Biochemist: The target is an N-acetylmuramoyl-L-alanine amidase from Bacteroidota, possibly just one domain of it.

Target sequence: MKRVWWIVAALTALAIGGTMTTIKIDNIVASLPKGKGAYKRRTLSSITGIVVHHSAADSGTPTAIANYHISRGWPGIGYHFVISPDGTVNQTNDLESISYHVGYYNTTYVGICLIGHLSKHPPTPLQMDSLRGVIKHVKSTVGKELVVKGHRDLAATECPGNMMDLKKI

Starting binder, a 71-residue minibinder: QDDDEDLTPEEREFRRNVEEIKRLLAEAAERMAAQGKSPADTEELYQLFDEYMAMNGDDPVEFARKLLKNL

Modelled complex:
């Protein structure tokens, strides 16, 4: 029943909107678990880019990721957005948070995490639509063009997996 | 290609360190495989390193060397 509803909604959005869908962003920053301390802050104007991550696991939730990062001593979840396999978008940090996700580039990049092991399979079509929508949303909120990179473009990692095709954004 | 010509000395050093770290992690993965460790154990090693790097930990090359040395 709910799976059929999502398929219909996705097809309807594609038929009306052409190549892009409008997505809903559920801001859950206030409800997520928090660890000790707080992330340092930045202005929106200091943001120059967006980096795409994967969770490297085919199950999980923003709360599970937050608890894991807290267990590592972090103030909370490191990503700014998390996109589930069904395309659900959660905002997990304010854009002004210099949260942990990409090391040296934490100060100027927004982190978007796709839940999935994207070295083993591509993201779902709904995840790709949501990713494009979140990128557009971040660019609009910051008020300028931003570069879009994969995590491995900026660090010594295989994230976001070799089946996450950045050219399809 | 043209973007490489605009790199500061600090950015070039960072990129060289990234390449050295890739070599060290590849060697660690080879040692783990030779020890009979599973692919899941190798992914755990990479995740540990990714977490250290994500918080912008000091001296990432030395951290990678310590991981390798403990194998």
């Amino acid at each position: 029943m709910k799976r059929v509803w999502w398929i219909v909604a996705a097809l309807t959005a594609l038929a009306i909107g052409g190549t892009m869908t409008t997505i809903k962003i559920d801001n859950i920053v206030a409800s997520l678990p928090k660890g000790k301390g707080a992330y340092k802050r930045r202005t929106l104007s200091s943001i120059t880019g967006i980096v795409v991550h994967h969770s490297a696991a085919d199950s999980g939730t923003p709360t599970a990721i937050a608890n894991y990062h807290i267990s590592r001593g972090w103030p909370g979840i490191g990503y700014h957005f998390v996109i589930s396999p069904d395309g659900t978008v959660n905002q997990t940090n304010d854009l002004e948070s210099i949260s942990y996700h990409v090391g040296y580039y934490n100060t100027t990049y927004v982190g978007i995490c796709l839940i999935g092991h994207l070295s083993k399979h591509p993201p779902t079509p709904l995840q790709m639509d949501s990713l494009r929508g979140v990128i557009k949303h971040v660019k609009s909120t910051v008020g300028k063009e931003l570069v879009v990179k994969g995590h491995r473009d900026l660090a010594a990692t295989e994230c976001p997996g070799n089946m996450m095709d950045l050219k399809k954004i | 290609q043209d973007d490489d010509e605009d790199l500061t000395p600090e950015e070039r050093e960072f990129r060289r360190n990234v390449e050295e770290i890739k070599r060290l992690l590849a060697e660690a993965a080879e040692r783990m495989a030779a020890q009979g460790k599973s692919p899941a154990d190798t992914e755990e090693l990479y995740q540990l390193f990714d977490e250290y790097m994500a918080m912008n930990g000091d001296d990432p090359v030395e951290f990678a060397r310590k991981l390798l040395k403990n194998l």

What is the site like?

Structural biologist: It is mostly loops, including the target's Tyr100 to Thr108 and Ala155 to Thr157, with helical residues such as Arg72 and Arg152. All structures and binding effects here are inferred by computation, not observed.

Biochemist: The first step puts arginine in place of Lys22, in the binder's helix 1.

Structural biologist: Predicted affinity rises, making this the baseline. The starting design has no reliable pose, whereas Arg22 lies against the target's Ala156 and hydrogen-bonds to the backbone of Arg152 and Ala155. Its guanidinium probably suits backbone carbonyls better than lysine's single amine.

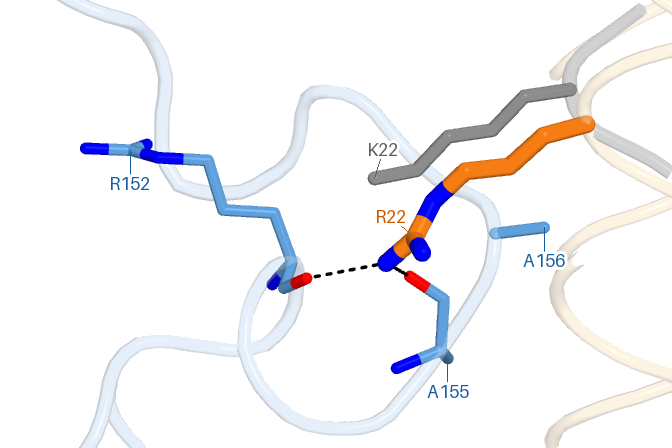
Arginine in place of Lys22 near the target's Arg152, Ala155 and Ala156, with the old side chain gray, the new one orange and target residues blue. Throughout, dashed lines are the polar contacts of just the one model drawn; the discussion ignores those that don't recur across predictions.

Biochemist: What about glutamine in place of Glu51, in helix 2?

Structural biologist: That is predicted to destabilize the complex. Glu51 forms a salt bridge with the target's Arg72 and a hydrogen bond with Tyr68; with glutamine, the pose is uncertain. Their sizes are similar, so charge likely matters.

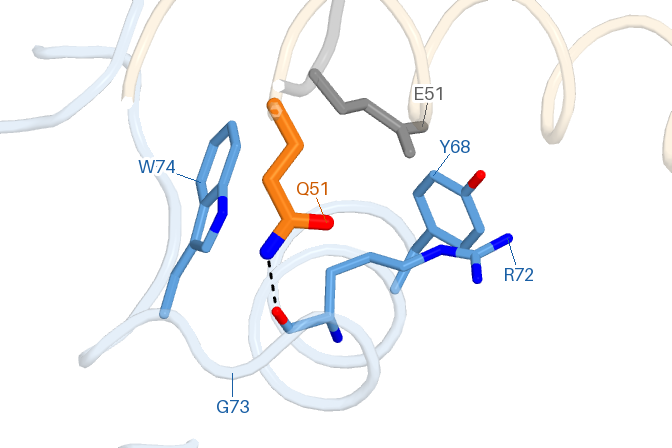
Glutamine in place of Glu51, with the target's Tyr68, Arg72 and Trp74.

Biochemist: And glutamine in place of Glu10, phenylalanine in place of Leu48 and lysine in place of Asn56?

Structural biologist: Predicted affinity falls sharply. In the baseline, Glu10 grazes the target's Tyr104, Leu48 grazes Arg72, and loop residue Asn56 rests on Gly103. These modest contacts don't explain why the variant has no dependable pose.

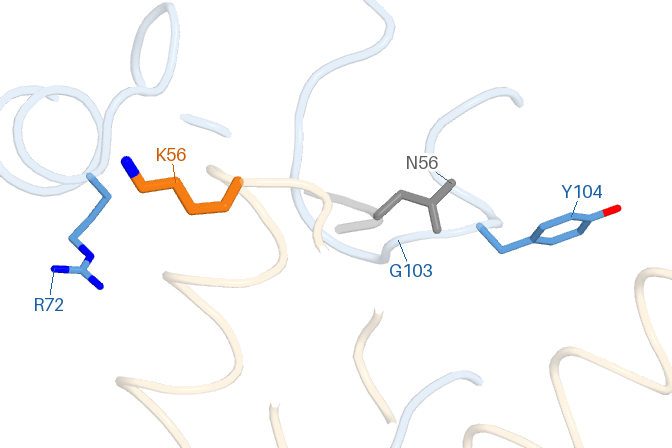
Lysine in place of Asn56, overlaid on the earlier pose, with the target's Arg72, Gly103 and Tyr104.

Biochemist: Asparagine in place of Ala54, in helix 2?

Structural biologist: It is predicted to diminish binding greatly. Ala54 nestles against the target's Trp74 and His101, while its backbone hydrogen-bonds to His101, Gly103 and Asn106. Asparagine yields no clear pose, perhaps because this design cannot accommodate it while keeping those bonds.

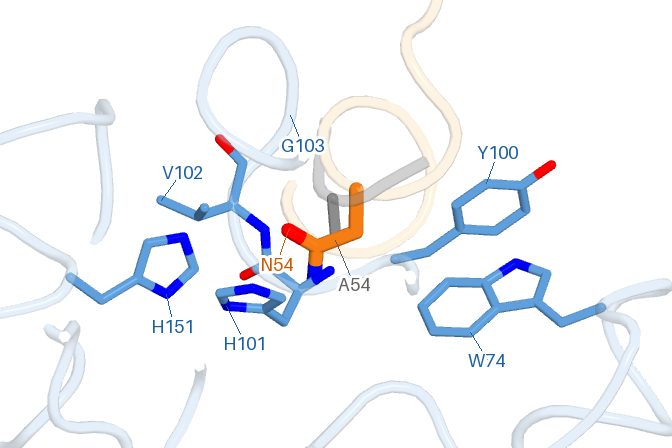
Asparagine in place of Ala54, with the target's Trp74, His101, Gly103 and His151.

Biochemist: Take glycine in place of Phe14, arginine in place of Met55 and glutamate in place of Lys69.

Structural biologist: Together they are predicted to boost binding, and all enter the baseline. Met55 touches the target's Tyr100; Arg55 also reaches Trp74, and arginine generally sits well on aromatic rings. Gly14 gives up most of phenylalanine's contact with Tyr104 and Tyr105, and position 69 has no lasting target contact either way.

The binder's Glu13 and Asn17 now engage Tyr104, and Glu11 leaves that ring and gains a hydrogen bond to Thr108. Glu11 and Arg15 lose hydrogen bonds to Tyr105. No single mutation can take the credit.

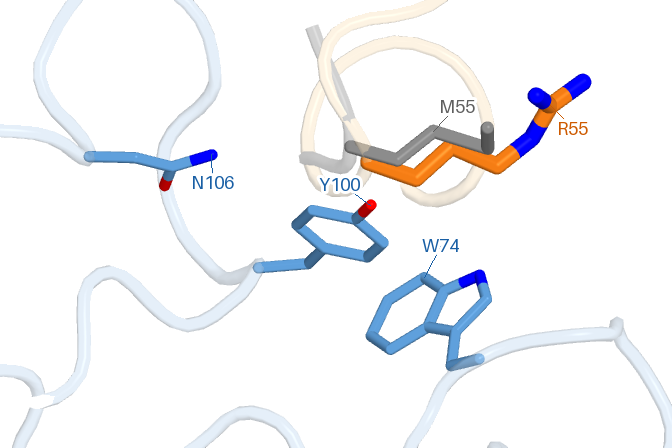
Arginine in place of Met55, with the target's Trp74, Tyr100 and Asn106.

Biochemist: How about alanine in place of Glu13, aspartate in place of Glu51 and arginine in place of Pro60?

Structural biologist: They are predicted to destabilize the complex severely, and the pose becomes uncertain. Glu13 and helix 3's Pro60 both lean on the target's Tyr104, and aspartate may be too short for Glu51's salt bridge to Arg72. Any of the three could be responsible.

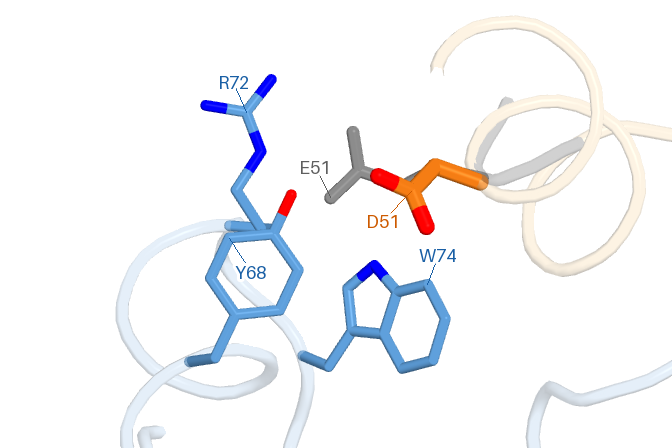
Aspartate in place of Glu51, overlaid on the earlier pose, with the target's Tyr68, Arg72 and Trp74.

Biochemist: Leucine in place of Ala54?

Structural biologist: Predicted affinity falls steeply, and no convincing pose emerges. Alanine's methyl fits against the target's Trp74 and His101; branched leucine may crowd them and displace the hydrogen-bonded backbone.

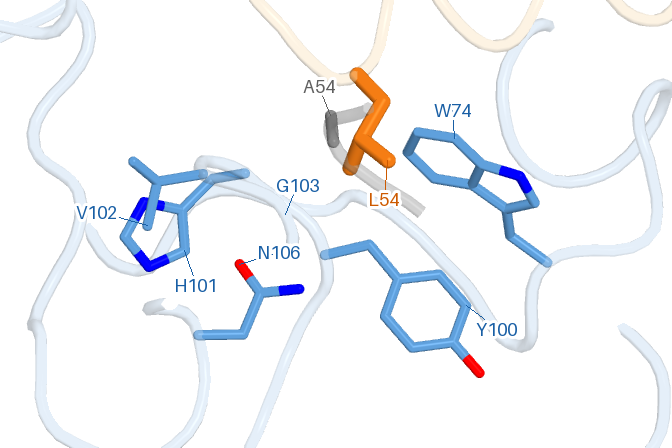
Leucine in place of Ala54, with the target's Trp74, His101 and Asn106.

Biochemist: Aspartate in place of Glu11, in helix 1?

Structural biologist: This is predicted to diminish binding substantially. Glu11 lies along the target's Tyr105 and hydrogen-bonds to Thr108. Aspartate keeps the charge but gives no reliable pose, suggesting that reach matters.

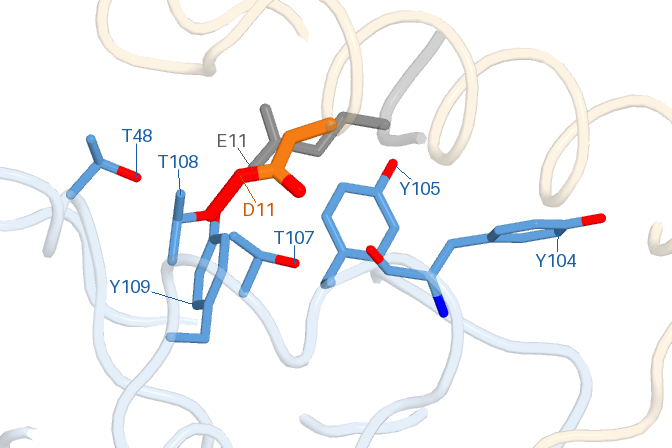
Aspartate in place of Glu11, with the target's Thr48, Tyr105 and Thr108.

Biochemist: Then valine in place of Glu11, with serine in place of Asn56?

Structural biologist: Predicted affinity falls a long way, with no settled pose. Valine's side chain cannot hydrogen-bond to the target's Thr108, and serine offers Gly103 less surface than asparagine. Their effects can't be separated.

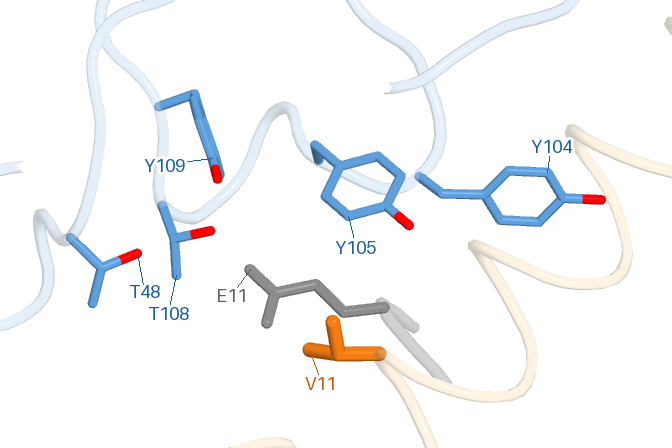
Valine in place of Glu11, overlaid on the earlier pose, with the target's Thr48, Tyr105 and Thr108.

Biochemist: Tyrosine in place of Val18 and phenylalanine in place of Leu25, both in helix 1?

Structural biologist: The pair is predicted to destabilize the complex markedly. Val18 fits among the target's Tyr104, Leu154 and Ala155, while Leu25 only brushes Ala156. The variant's pose is uncertain, possibly because one or both rings are too bulky.

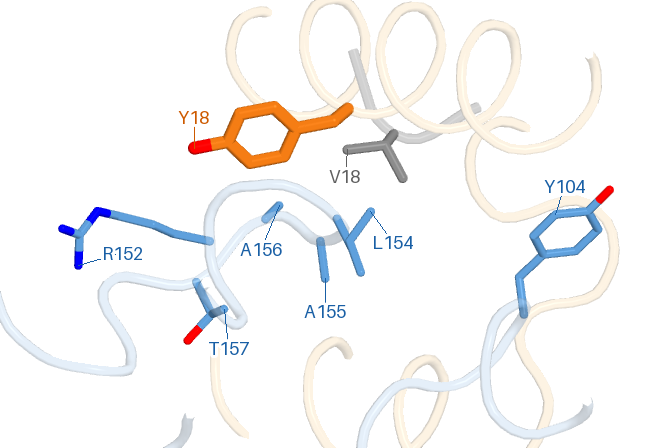
Tyrosine in place of Val18, with the target's Tyr104, Leu154, Ala155 and Ala156.

Biochemist: Tyrosine in place of Met53, in helix 2?

Structural biologist: That is predicted to boost binding greatly, and it joins the baseline. Met53 touches the target's Tyr104 and makes a backbone hydrogen bond with Gly103. Tyr53 keeps both, adds packing against Val102, Gly103 and Ala155, and hydrogen-bonds to the backbone of Leu154.

A ring with a polar tip seems to bridge the two stretches of the site. That apparently outweighs the contacts lost between the binder's Val18, Ile21 and Glu43 and the target's Tyr104, Ala156 and His117, respectively.

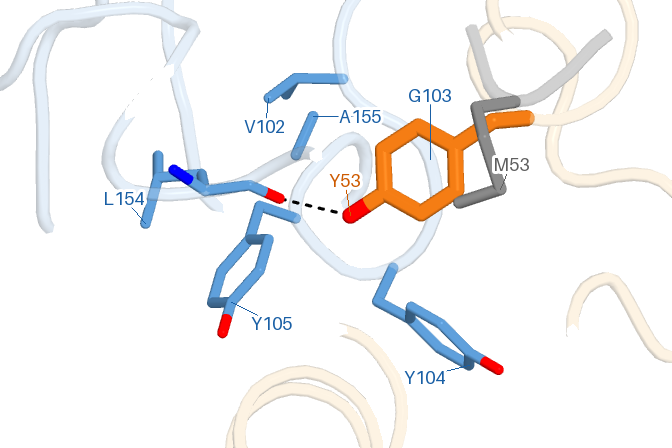
Tyrosine in place of Met53, with the target's Val102, Gly103, Tyr104, Leu154 and Ala155.

Biochemist: Now aspartate in place of Glu11, with methionine in place of Gln47?

Structural biologist: Predicted affinity falls heavily, and the pose is unresolved. Glu11 here hydrogen-bonds to the target's Thr48 and Thr108 and contacts Tyr105, while Gln47 merely skims Tyr68. Aspartate is the likelier cause, given its earlier result alone.

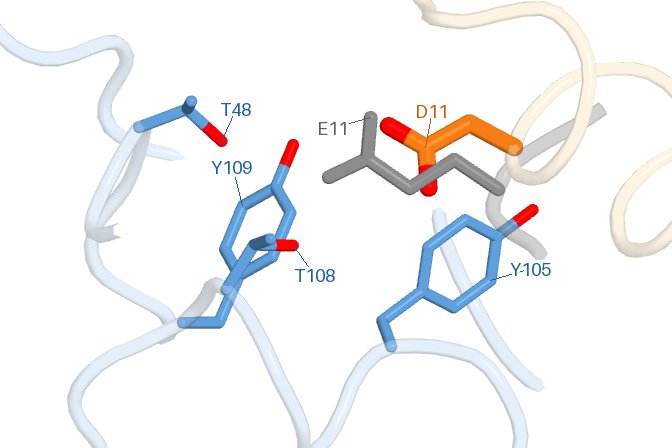
Aspartate in place of Glu11, with the target's Thr48, Tyr105, Thr108 and Tyr109.

Biochemist: Phenylalanine in place of Glu13 and tyrosine in place of Ala54?

Structural biologist: They are predicted to diminish binding drastically, leaving no dependable pose. Glu13 rests on the target's Tyr104, and Ala54 on Trp74 and His101. A ring at 54 may not fit, though Phe13 could contribute too.

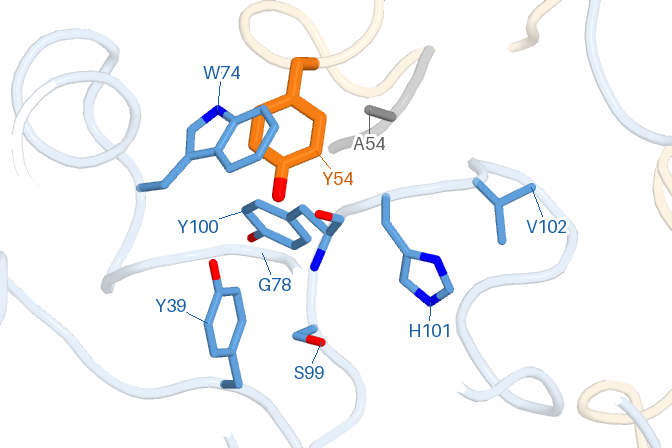
Tyrosine in place of Ala54, overlaid on the earlier pose, with the target's Trp74, Tyr100 and His101.

Biochemist: Glutamine in place of Arg22?

Structural biologist: A large fall in affinity is predicted. Arg22 hydrogen-bonds to the target's Arg152 backbone and lies on Ala156. Shorter, neutral glutamine gives no clear pose, like the original lysine, which points to a need for the guanidinium.

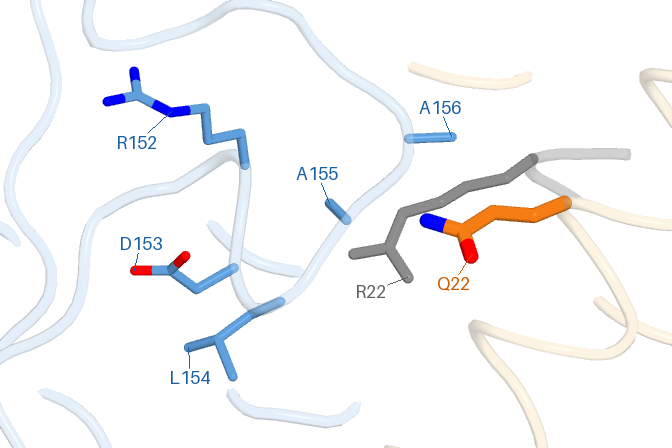
Glutamine in place of Arg22, with the target's Arg152, Ala155 and Ala156.

Biochemist: Leucine in place of Glu10, lysine in place of Glu51 and proline in place of Arg55?

Structural biologist: These are predicted to destabilize the complex strongly, with no reliable pose. Glu10 only grazes the target's Tyr104 and Thr107, but Lys51 could repel Arg72, glutamate's salt-bridge partner. Proline lacks arginine's reach across Trp74 and Tyr100 and may distort helix 2. The blame can't be apportioned.

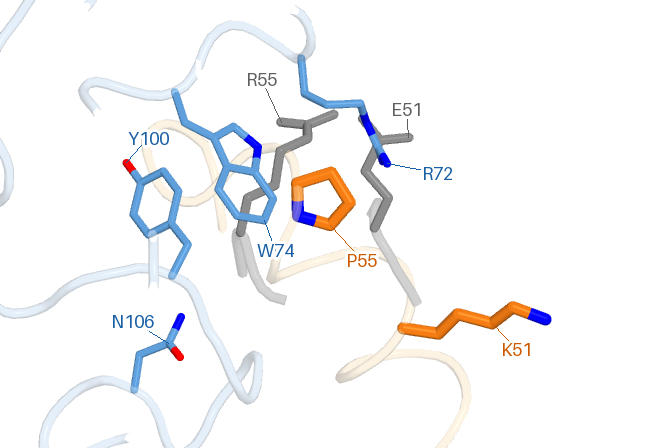
Proline in place of Arg55 and lysine in place of Glu51, with the target's Arg72, Trp74 and Tyr100.

Biochemist: And asparagine in place of Ala54, with leucine in place of Asn56?

Structural biologist: Predicted affinity rises, and both are kept. Asn54 retains alanine's packing on the target's Trp74 and His101 and its backbone bonds to Gly103 and Asn106, loses the one to His101, and adds a hydrogen bond to His151. Leu56 extends asparagine's Gly103 contact to Tyr104. The binder's Val18 regains Tyr104, while Glu11 and Tyr53 lose backbone bonds to Tyr105 and Gly103, respectively.

Asn54 alone lowered predicted affinity earlier, so it seems to depend on context: Leu56, the intervening mutations, or both.

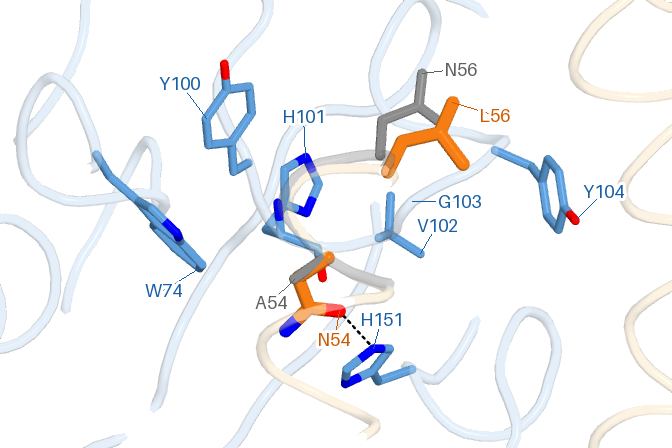
Asparagine in place of Ala54 and leucine in place of Asn56, with the target's Trp74, His101, Gly103, Tyr104 and His151.

Biochemist: Which design comes out best?

Structural biologist: That one, carrying Gly14, Arg22, Tyr53, Asn54, Arg55, Leu56 and Glu69. Its predicted affinity is far above the starting design's, and its interface is modelled with confidence.

Final sequence: QDDDEDLTPEEREGRRNVEEIRRLLAEAAERMAAQGKSPADTEELYQLFDEYYNRLGDDPVEFARKLLENL

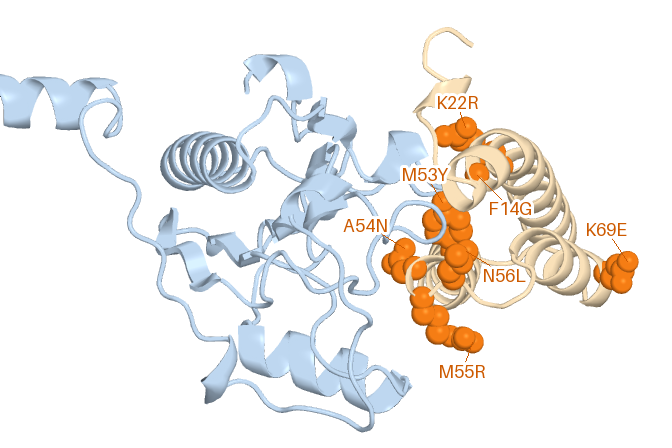
The whole final complex, with the target pale blue, the binder pale orange and side chains that differ from the start as orange spheres.

Biochemist: So what does this target want from a binder?

Structural biologist: In helix 1, the predictions favor arginine at 22 for the target's Arg152 backbone, and full-length glutamate at 11 for Tyr105 and Thr108. In helix 2, they favor glutamate at 51 beside Arg72 and, especially, tyrosine at 53 spanning Val102 to Ala155. Position 54 suits alanine or, in a supportive context, asparagine reaching His151.

The binder's Glu13, Asn17, Val18, Leu56 and Pro60 surround the target's Tyr104, and Arg55 covers Trp74 and Tyr100, though none is tested alone. The predictions argue against shortening Glu11, neutralizing Glu51, lysine or glutamine at 22 and leucine at 54, and less certainly against aromatic rings at 18 or 54.